# Designing a minibinder against a bacterial DUF2171 protein

The target was a bacterial protein containing DUF2171, a domain of unknown function.

Target sequence: MVDVSQIKEHAEVIGADGVHVGTVDHVDGDRIKLTKNDSPSTEDGQGAKHHYLPVGLVAAVEGDTVRLSATAQNAQDLFEEDE

Starting binder, 75 residues: EITPEEVAERLARAKTAEEQVEVAKELLAKAGSEDPLIAEVLEIILDDIEKTGLKTPIANPAILFEMLYKKLARR

Computed backbone of the complex, before any changes:
């Protein structure tokens, strides 16, 4: 059970494989909002948007690092888009 | 017949990476020719667990399955 209150602003988000996924902007209810600066939106062709991850995907919080249960590639494929 | 809801429920009960792999392979075999979307999602989940060296179970596999299923259905 991961304590979402331990997730800090600007924490690095890495996949289960240790690959960089993004940077935390803040926790929004049961979702983690990522900053636009670290978004892969330019490769996805959707423009600059905030992406969200469900907190259920988080495997551990290690100080300034949030580790996910999915690899970085699959986590990026799971990004939710909301304006 | 297998449903996305049954897949999510079965995955949620598996607690170790090895259990998750076993369950995913069983469900993949059941879904293979009947629901290729479910099969594709299960293959993705298996790939993720195997990339961790079978040491880190998916913390919430039901959520991961639902998200992947929804994403692929949207294509």
């Amino acid at each position: 059970m991961v304590d979402v209150s331990q997730i800090k602003e600007h924490a690095e988000v890495i996949g289960a494989d240790g690959v960089h996924v993004g940077t935390v902007d803040h926790v929004d209810g049961d979702r983690i909002k990522l900053t636009k600066n670290d978004s892969p939106s330019t490769e996805d062709g959707q423009g600059a948007k905030h992406h969200y991850l469900p907190v259920g995907l988080v495997a551990a919080v290690e100080g300034d690092t949030v580790r996910l249960s999915a690899t970085a590639q699959n986590a990026q494929d799971l990004f939710e888009e909301d304006e | 017949e297998i449903t996305p809801e049954e897949v999510a429920e079965r995955l949620a009960r598996a607690k170790t990476a090895e259990e998750q792999v076993e369950v995913a392979k069983e469900l993949l075999a059941k879904a293979g020719s009947e629901d290729p979307l479910i099969a594709e999602v299960l293959e993705i989940i298996l790939d993720d667990i195997e990339k961790t060296g079978l040491k880190t179970p998916i913390a919430n596999p039901a959520i991961l399955f639902e998200m992947l299923y929804k994403k692929l259905a949207r294509r």

The target's site combined helical residues (G56, L57, N74, D77, L78), strand residues (P54, A59, R67) and loops (A16, D17, V58, S69 to T71, F79, E80). All structures and binding changes described here were computed, not measured. Each candidate carried mutations in the binder and was compared with its parent, the best design up to that point.

## Binder helices 3 and 4 and the loops

The starting binder could not be placed reliably on the target, so its residues had no assignable partners. The first candidate combined D35N, in a loop, with D48T, in helix 3. Carrying both, the binder was predicted to attach with about equal firmness. Removing these negative charges left its position unresolved.

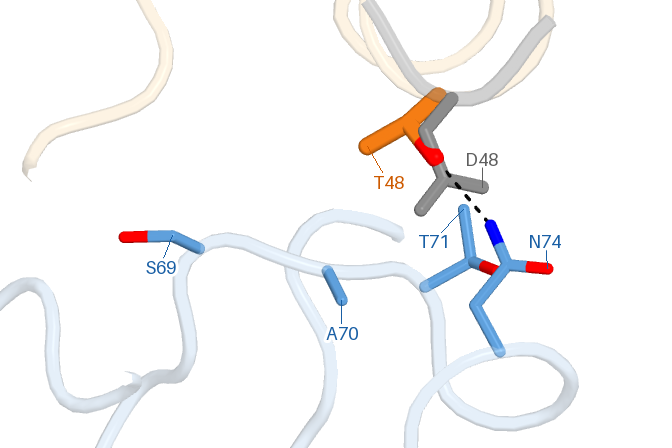
D48T near target S69, A70, T71 and N74, with the old side chain gray, the new one orange and target residues blue. In every panel, a dashed line is a polar contact in that particular model; a bond that most other predictions lack is treated as absent in the text.

The next candidate paired the loop mutation A59N with L68V in helix 4. With these, predicted binding held steady. The model still settled on no placement, and the starting design remained the parent.

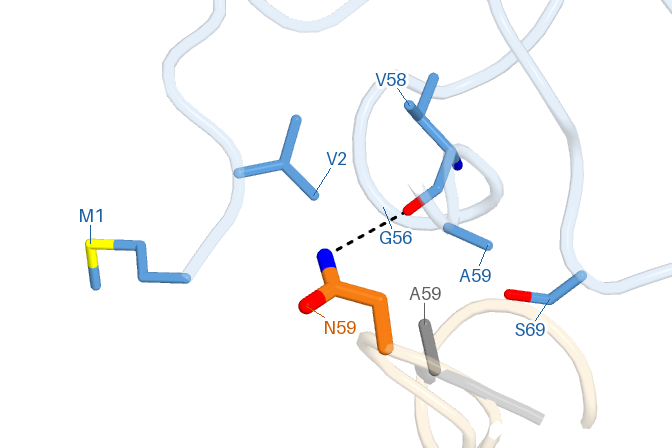
A59N near target G56, V58, A59 and S69.

D48E and K51E lengthened one acid in helix 3 and turned a nearby lysine into another. In predicted binding, this variant was impaired. The added negative charge may have suited the acidic target poorly, but there was no dependable complex to support that reading.

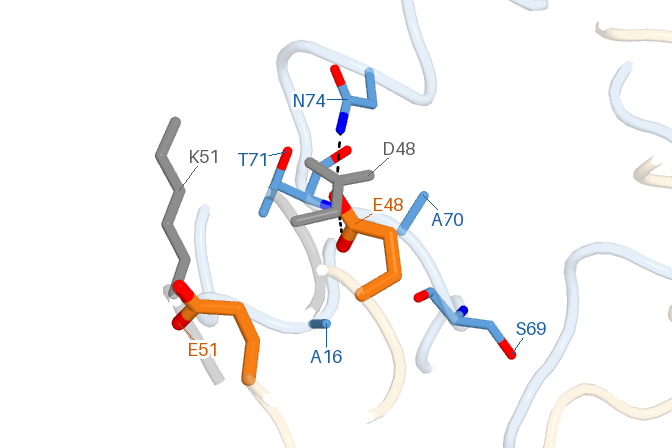
D48E and K51E near target A16, S69, T71 and N74.

L64E and L68I replaced two leucines in helix 4. Predicted affinity showed no real departure from the parent, and the binding arrangement stayed uncertain.

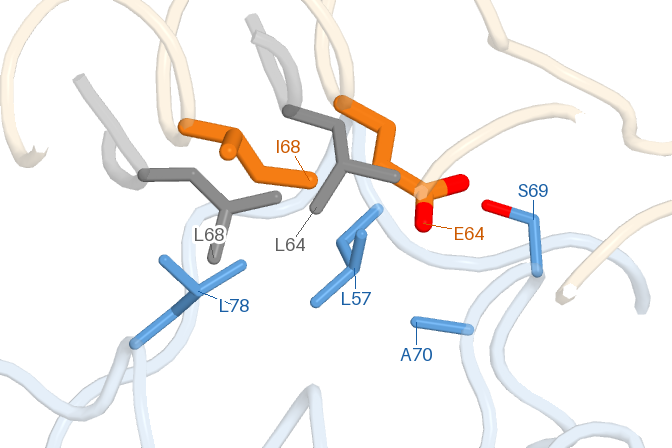
L64E and L68I near target L57, S69, A70 and L78.

The loop mutation T56E was then combined with L64Q. Once these were in the sequence, predicted affinity was higher, and the candidate became the parent. A defined complex emerged, in which binder E56 formed a salt bridge with target R67 and binder Q64 lay against target L57. The charge pair plausibly helped fix the orientation, although the two contributions were not separated.

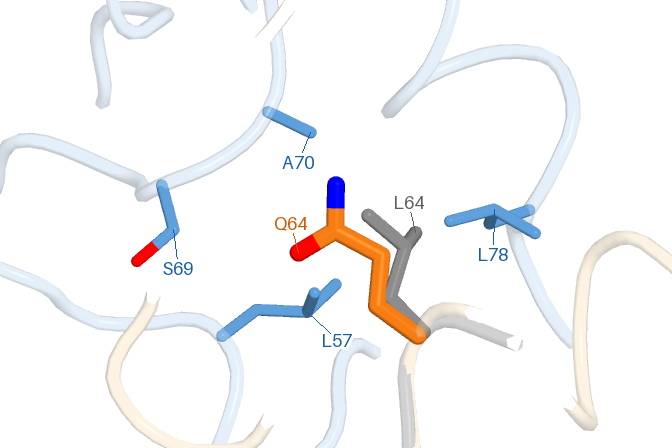
L64Q with target L57, S69, A70 and L78.

K51A shortened a helix 3 lysine that had rested against target T71. Carrying it, the binder was predicted to attach more firmly, and the mutation was kept. The alanine only grazed T71, and binder D47 gained a hydrogen bond to target N74, while bonds from binder D48 to target T71 and from binder K71 to the target D77 backbone disappeared. Removing a long side chain probably let the helix settle more comfortably.

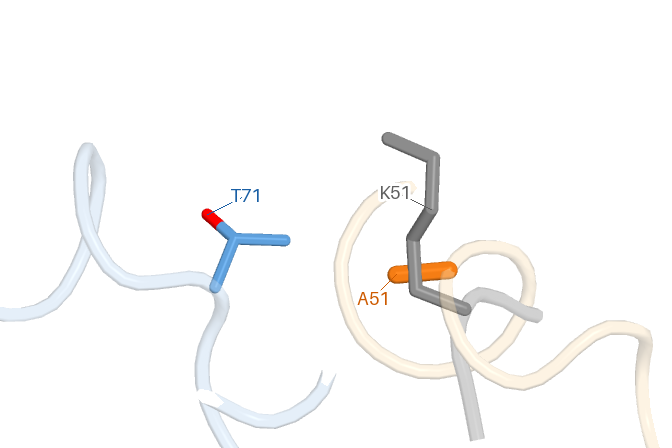
K51A beside target T71.

I58M altered a loop residue lying against target S69, and L68I a helix 4 residue lying against target L78. With this pair, predicted binding improved, and both were carried forward. Binder I68 kept the L78 contact, whereas M58 only brushed S69. Binder Q64 gained a hydrogen bond to the S69 backbone as the backbone of binder A59 lost its bond to S69. This exchange may have seated helix 4 better, but neither mutation was tested alone.

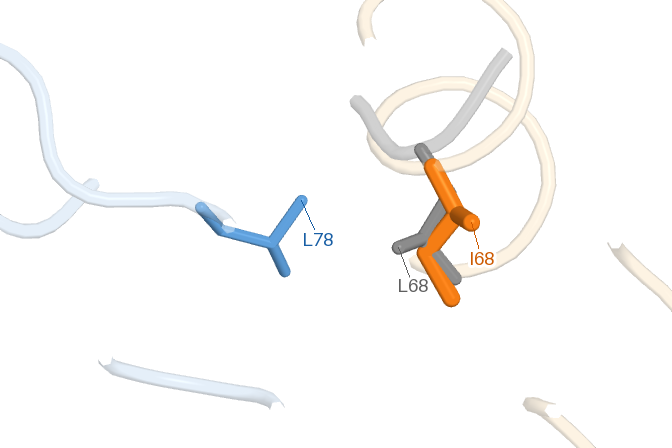
L68I beside target L78.

## The surface around target G56, L57 and N74

D47Q and N60L changed residues that hydrogen-bonded to target N74 and the target G56 backbone, respectively. In predicted binding, the variant was essentially unchanged, and the parent stood. Binder Q47 still bonded to N74, suggesting that a neutral amide could serve there, while L60 traded its predecessor's bond for nonpolar contact with G56.

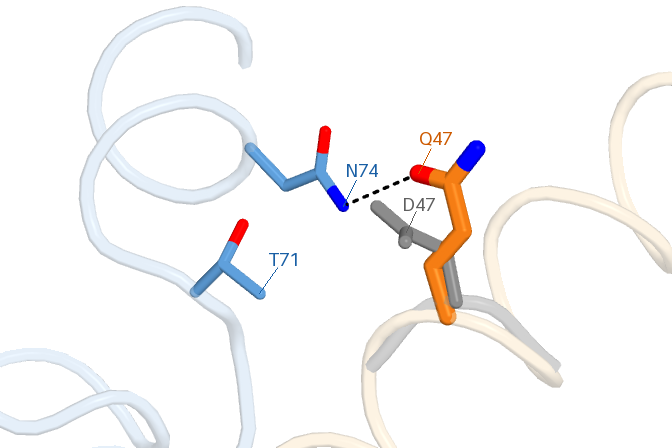
D47Q with target T71 and N74.

E43R reversed a charge in helix 3 that had no persistent partner. It came with Q64Y, replacing the glutamine that contacted target L57 and S69 and bonded to the S69 backbone. Predicted affinity showed a large decline from the parent. Binder R43 found no partner either, while the tyrosine lay against target L57, A70 and L78 without the backbone bond. New contacts formed elsewhere, but binder A51 lost contact with target D17. The bulky ring may have disturbed the seating of both helices.

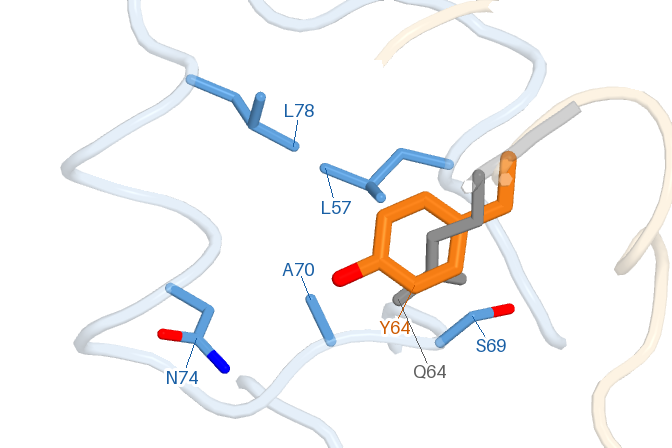
Q64Y among target L57, S69, A70, N74 and L78.

Q64Y was next paired with I44T, at a helix 3 residue that leaned on target N74. Once both were present, predicted affinity was much lower. Binder T44 scarcely reached N74, the tyrosine again lacked the S69 bond, and binder A51 lost contact with target A16. A similar loss with a different companion cast suspicion on the tyrosine.

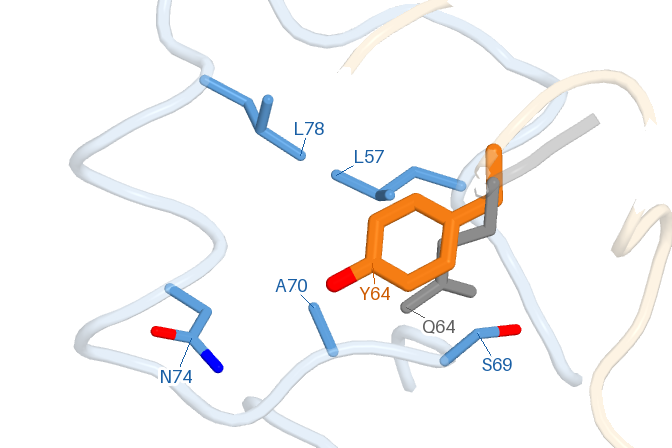
Q64Y with target L57, S69, A70, N74 and L78.

E19D shortened an acid in helix 2 that made no lasting contact with the target. Carrying it, the binder was predicted to attach about as firmly as the parent, which was retained. The aspartate was likewise away from the interface.

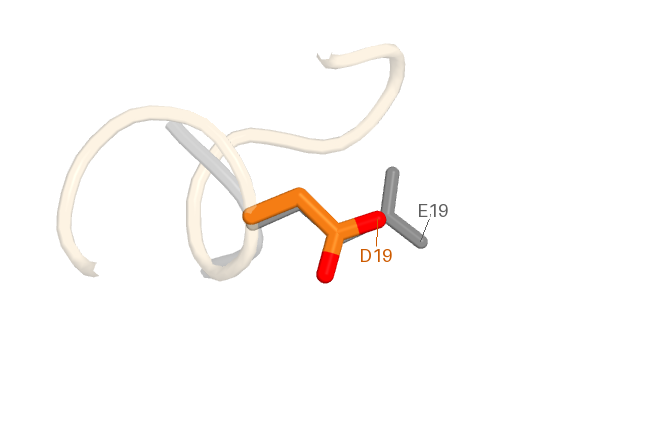
E19D, with no target residue close enough to be drawn.

A59G removed a methyl group from the binder's loop, where the alanine lightly touched target V58, A59 and S69. With this mutation, predicted binding weakened. The glycine kept only a faint contact with S69. Those light contacts may have mattered, or glycine may have made the loop too flexible.

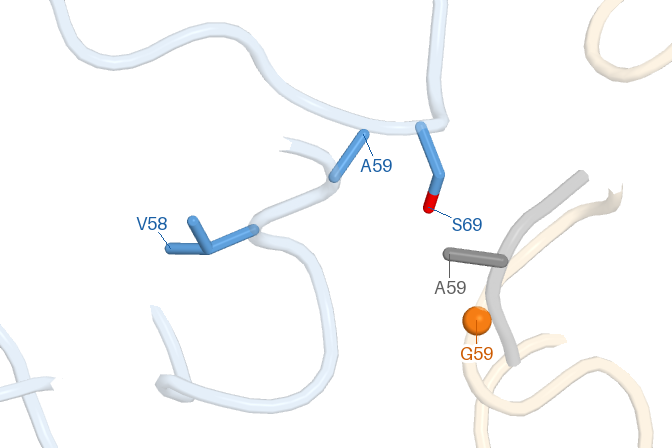
A59G with target V58, A59 and S69.

I63A, Q64Y and I68R changed helix 4 together. The original residues had, respectively, grazed target G56, contacted target L57 and S69, and rested on target L78. In predicted binding, the variant was impaired. Binder R68 kept the L78 contact and added a salt bridge to target D77 and a hydrogen bond to the target N74 backbone. However, binder A63 lost touch with the target, Y64 again lacked the S69 bond, and N60 lost its bond to target G56. The arginine's gains apparently did not offset these losses.

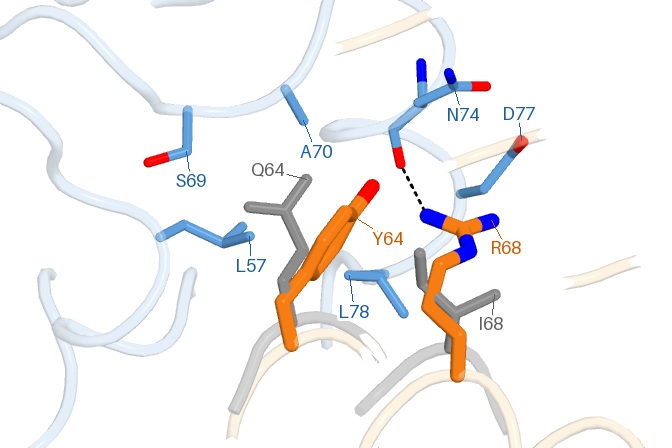
Q64Y and I68R with target L57, S69, N74, D77 and L78.

D48T, A51F and T52N all lay in helix 3. Binder D48 had contacted target A70 and hydrogen-bonded to target N74 and the T71 backbone, A51 had nestled against target A16 and D17, and T52 had brushed A16. Predicted affinity fell far below the parent's, and the binder could no longer be placed reliably. Losing the aspartate's bonds and forcing a ring into an alanine's space were both plausible causes.

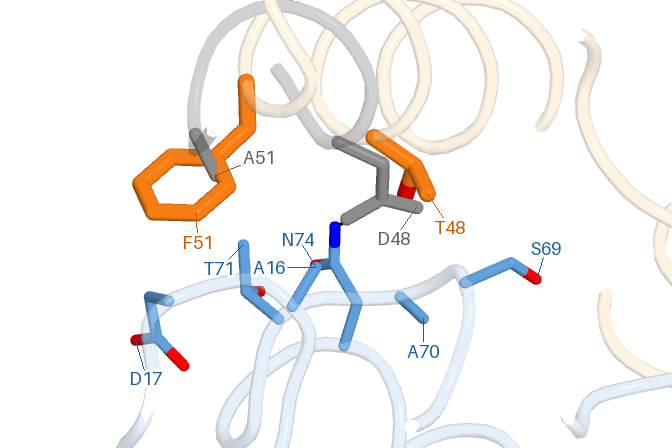
D48T and A51F near target A16, D17, A70, T71 and N74.

## The edges of the interface

E1S and T3S changed N-terminal residues with no regular target partner, and D47E lengthened the acid bonded to target N74. Once these were in the sequence, predicted affinity was higher, and all three were kept. Binder E47 maintained the bond, and the serines stayed off the interface. The longer reach may have helped, but the contacts did not explain the gain.

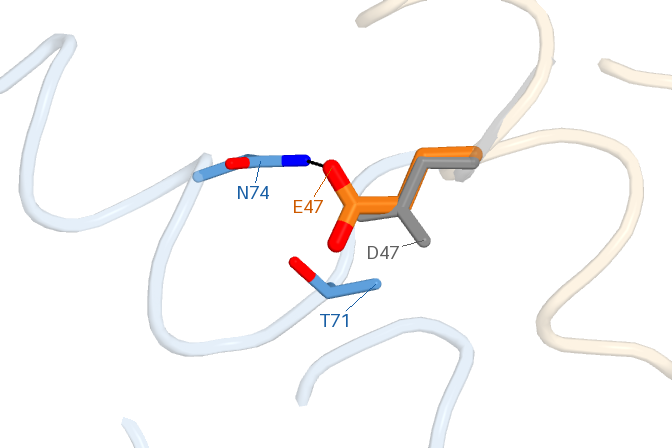
D47E with target T71 and N74.

A51P replaced the alanine against target A16 and D17, while N60L replaced the asparagine bonded to the target G56 backbone. Carrying both, the binder was predicted to attach far less firmly. It shifted on the target, and although L60 lay against G56 and new contacts formed with target S69 and T71, the proline had no stable partner. Since N60L had been tolerated alongside D47Q, the helix-breaking proline was the likelier cause.

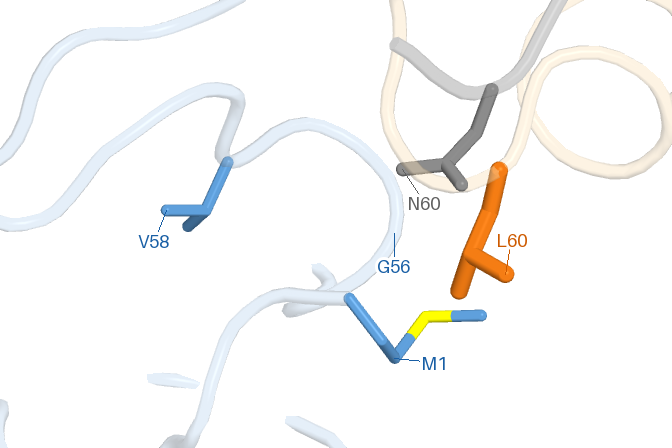
N60L with target M1, G56 and V58.

E47D, A51G and M58N altered, respectively, the residue bonded to target N74, the one against target A16 and D17, and the one brushing target S69. With these, predicted binding weakened. Binder D47 and G51 made only faint contacts, and N60 lost its bond to target G56, although N58 gained one to the S69 backbone. Shortening both helix 3 side chains may have loosened that helix's hold.

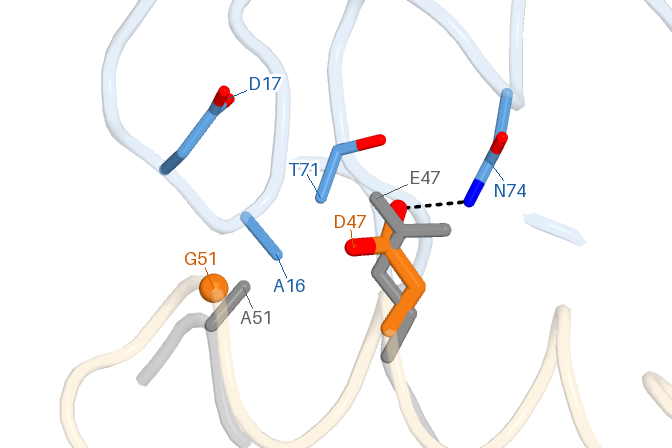
A51G and E47D with target A16, D17, T71 and N74.

E66R and K71R both lay in helix 4. Binder E66 had no consistent partner, whereas K71 rested on target L78 and bonded to the target F79 backbone. In predicted binding, the variant was improved, and it became the parent. Binder R66 remained unengaged, but R71 kept the L78 contact, hydrogen-bonded to the backbone of target D77, L78 and F79, and formed a salt bridge with target E80. Arginine's broad guanidinium group can reach several carbonyl oxygens at once, which probably explained the gain, though a charge effect from R66 was not excluded.

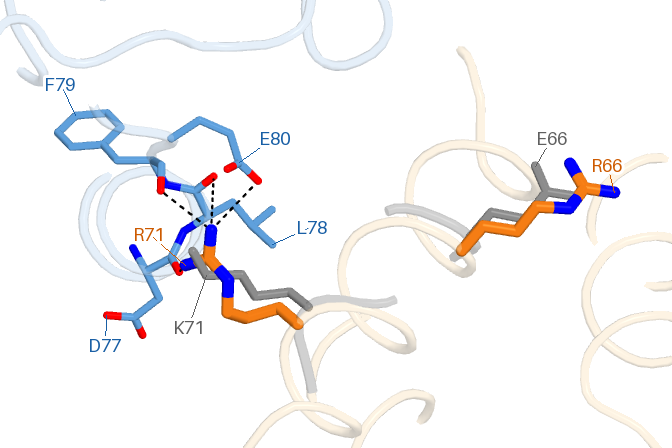
K71R and E66R with target D77, L78, F79 and E80.

K30E in helix 2 and L46I in helix 3 changed residues without lasting target contacts, while T52L enlarged one that grazed target A16. Predicted affinity declined from the parent. Binder L52 pressed against target A16 and S69, and the backbone of binder A59 regained its bond to S69, but binder R71 and R74 both lost their salt bridges to target E80. Extra bulk at one edge may have eased the opposite edge away.

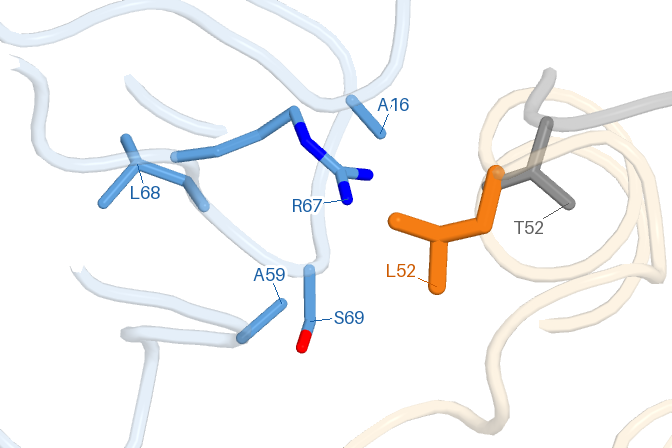
T52L with target A16, A59, R67 and S69.

## The assembled complex

The best design was the candidate that introduced E66R and K71R, having inherited E1S, T3S, D47E, K51A, T56E, I58M, L64Q and L68I. It was predicted to bind far better than the start, through a confidently modelled interface.

Final binder sequence: SISPEEVAERLARAKTAEEQVEVAKELLAKAGSEDPLIAEVLEIILEDIEATGLKEPMANPAIQFRMIYKRLARR

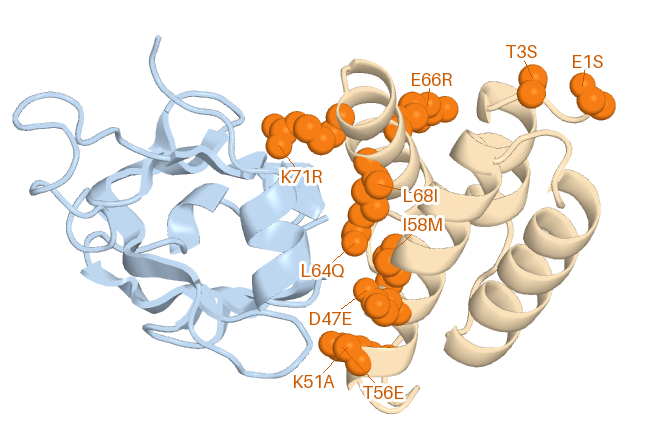
The final complex, with the target pale blue, the binder pale orange and side chains that differ from the start as orange spheres.

## What the target wanted from a binder

In binder helix 3, the predictions favored hydrogen-bonding side chains facing target N74: glutamate at 47, and aspartate at 48, which also reached the target T71 backbone. Position 51 was best served by alanine, small enough to sit against target A16 and D17. In the following loop, they favored an acid at 56 opposite target R67 and alanine over glycine at 59. Binder N60 bonded to the target G56 backbone but appeared replaceable.

In helix 4, they favored glutamine at 64, which combined contact with target L57 and a bond to the target S69 backbone. Nonpolar M67 covered target P54 and L57, and I68 covered target L78. Arginines at 71 and 74 met target E80, with R71 also engaging the backbone of target D77 to F79.

The predictions disfavored candidates with tyrosine at binder position 64, leucine at 52, or bulky, charged or helix-destabilizing residues at 51, although most of these were tested only alongside other mutations. Added contacts repeatedly failed to improve predicted binding when they came at the expense of established hydrogen bonds or salt bridges.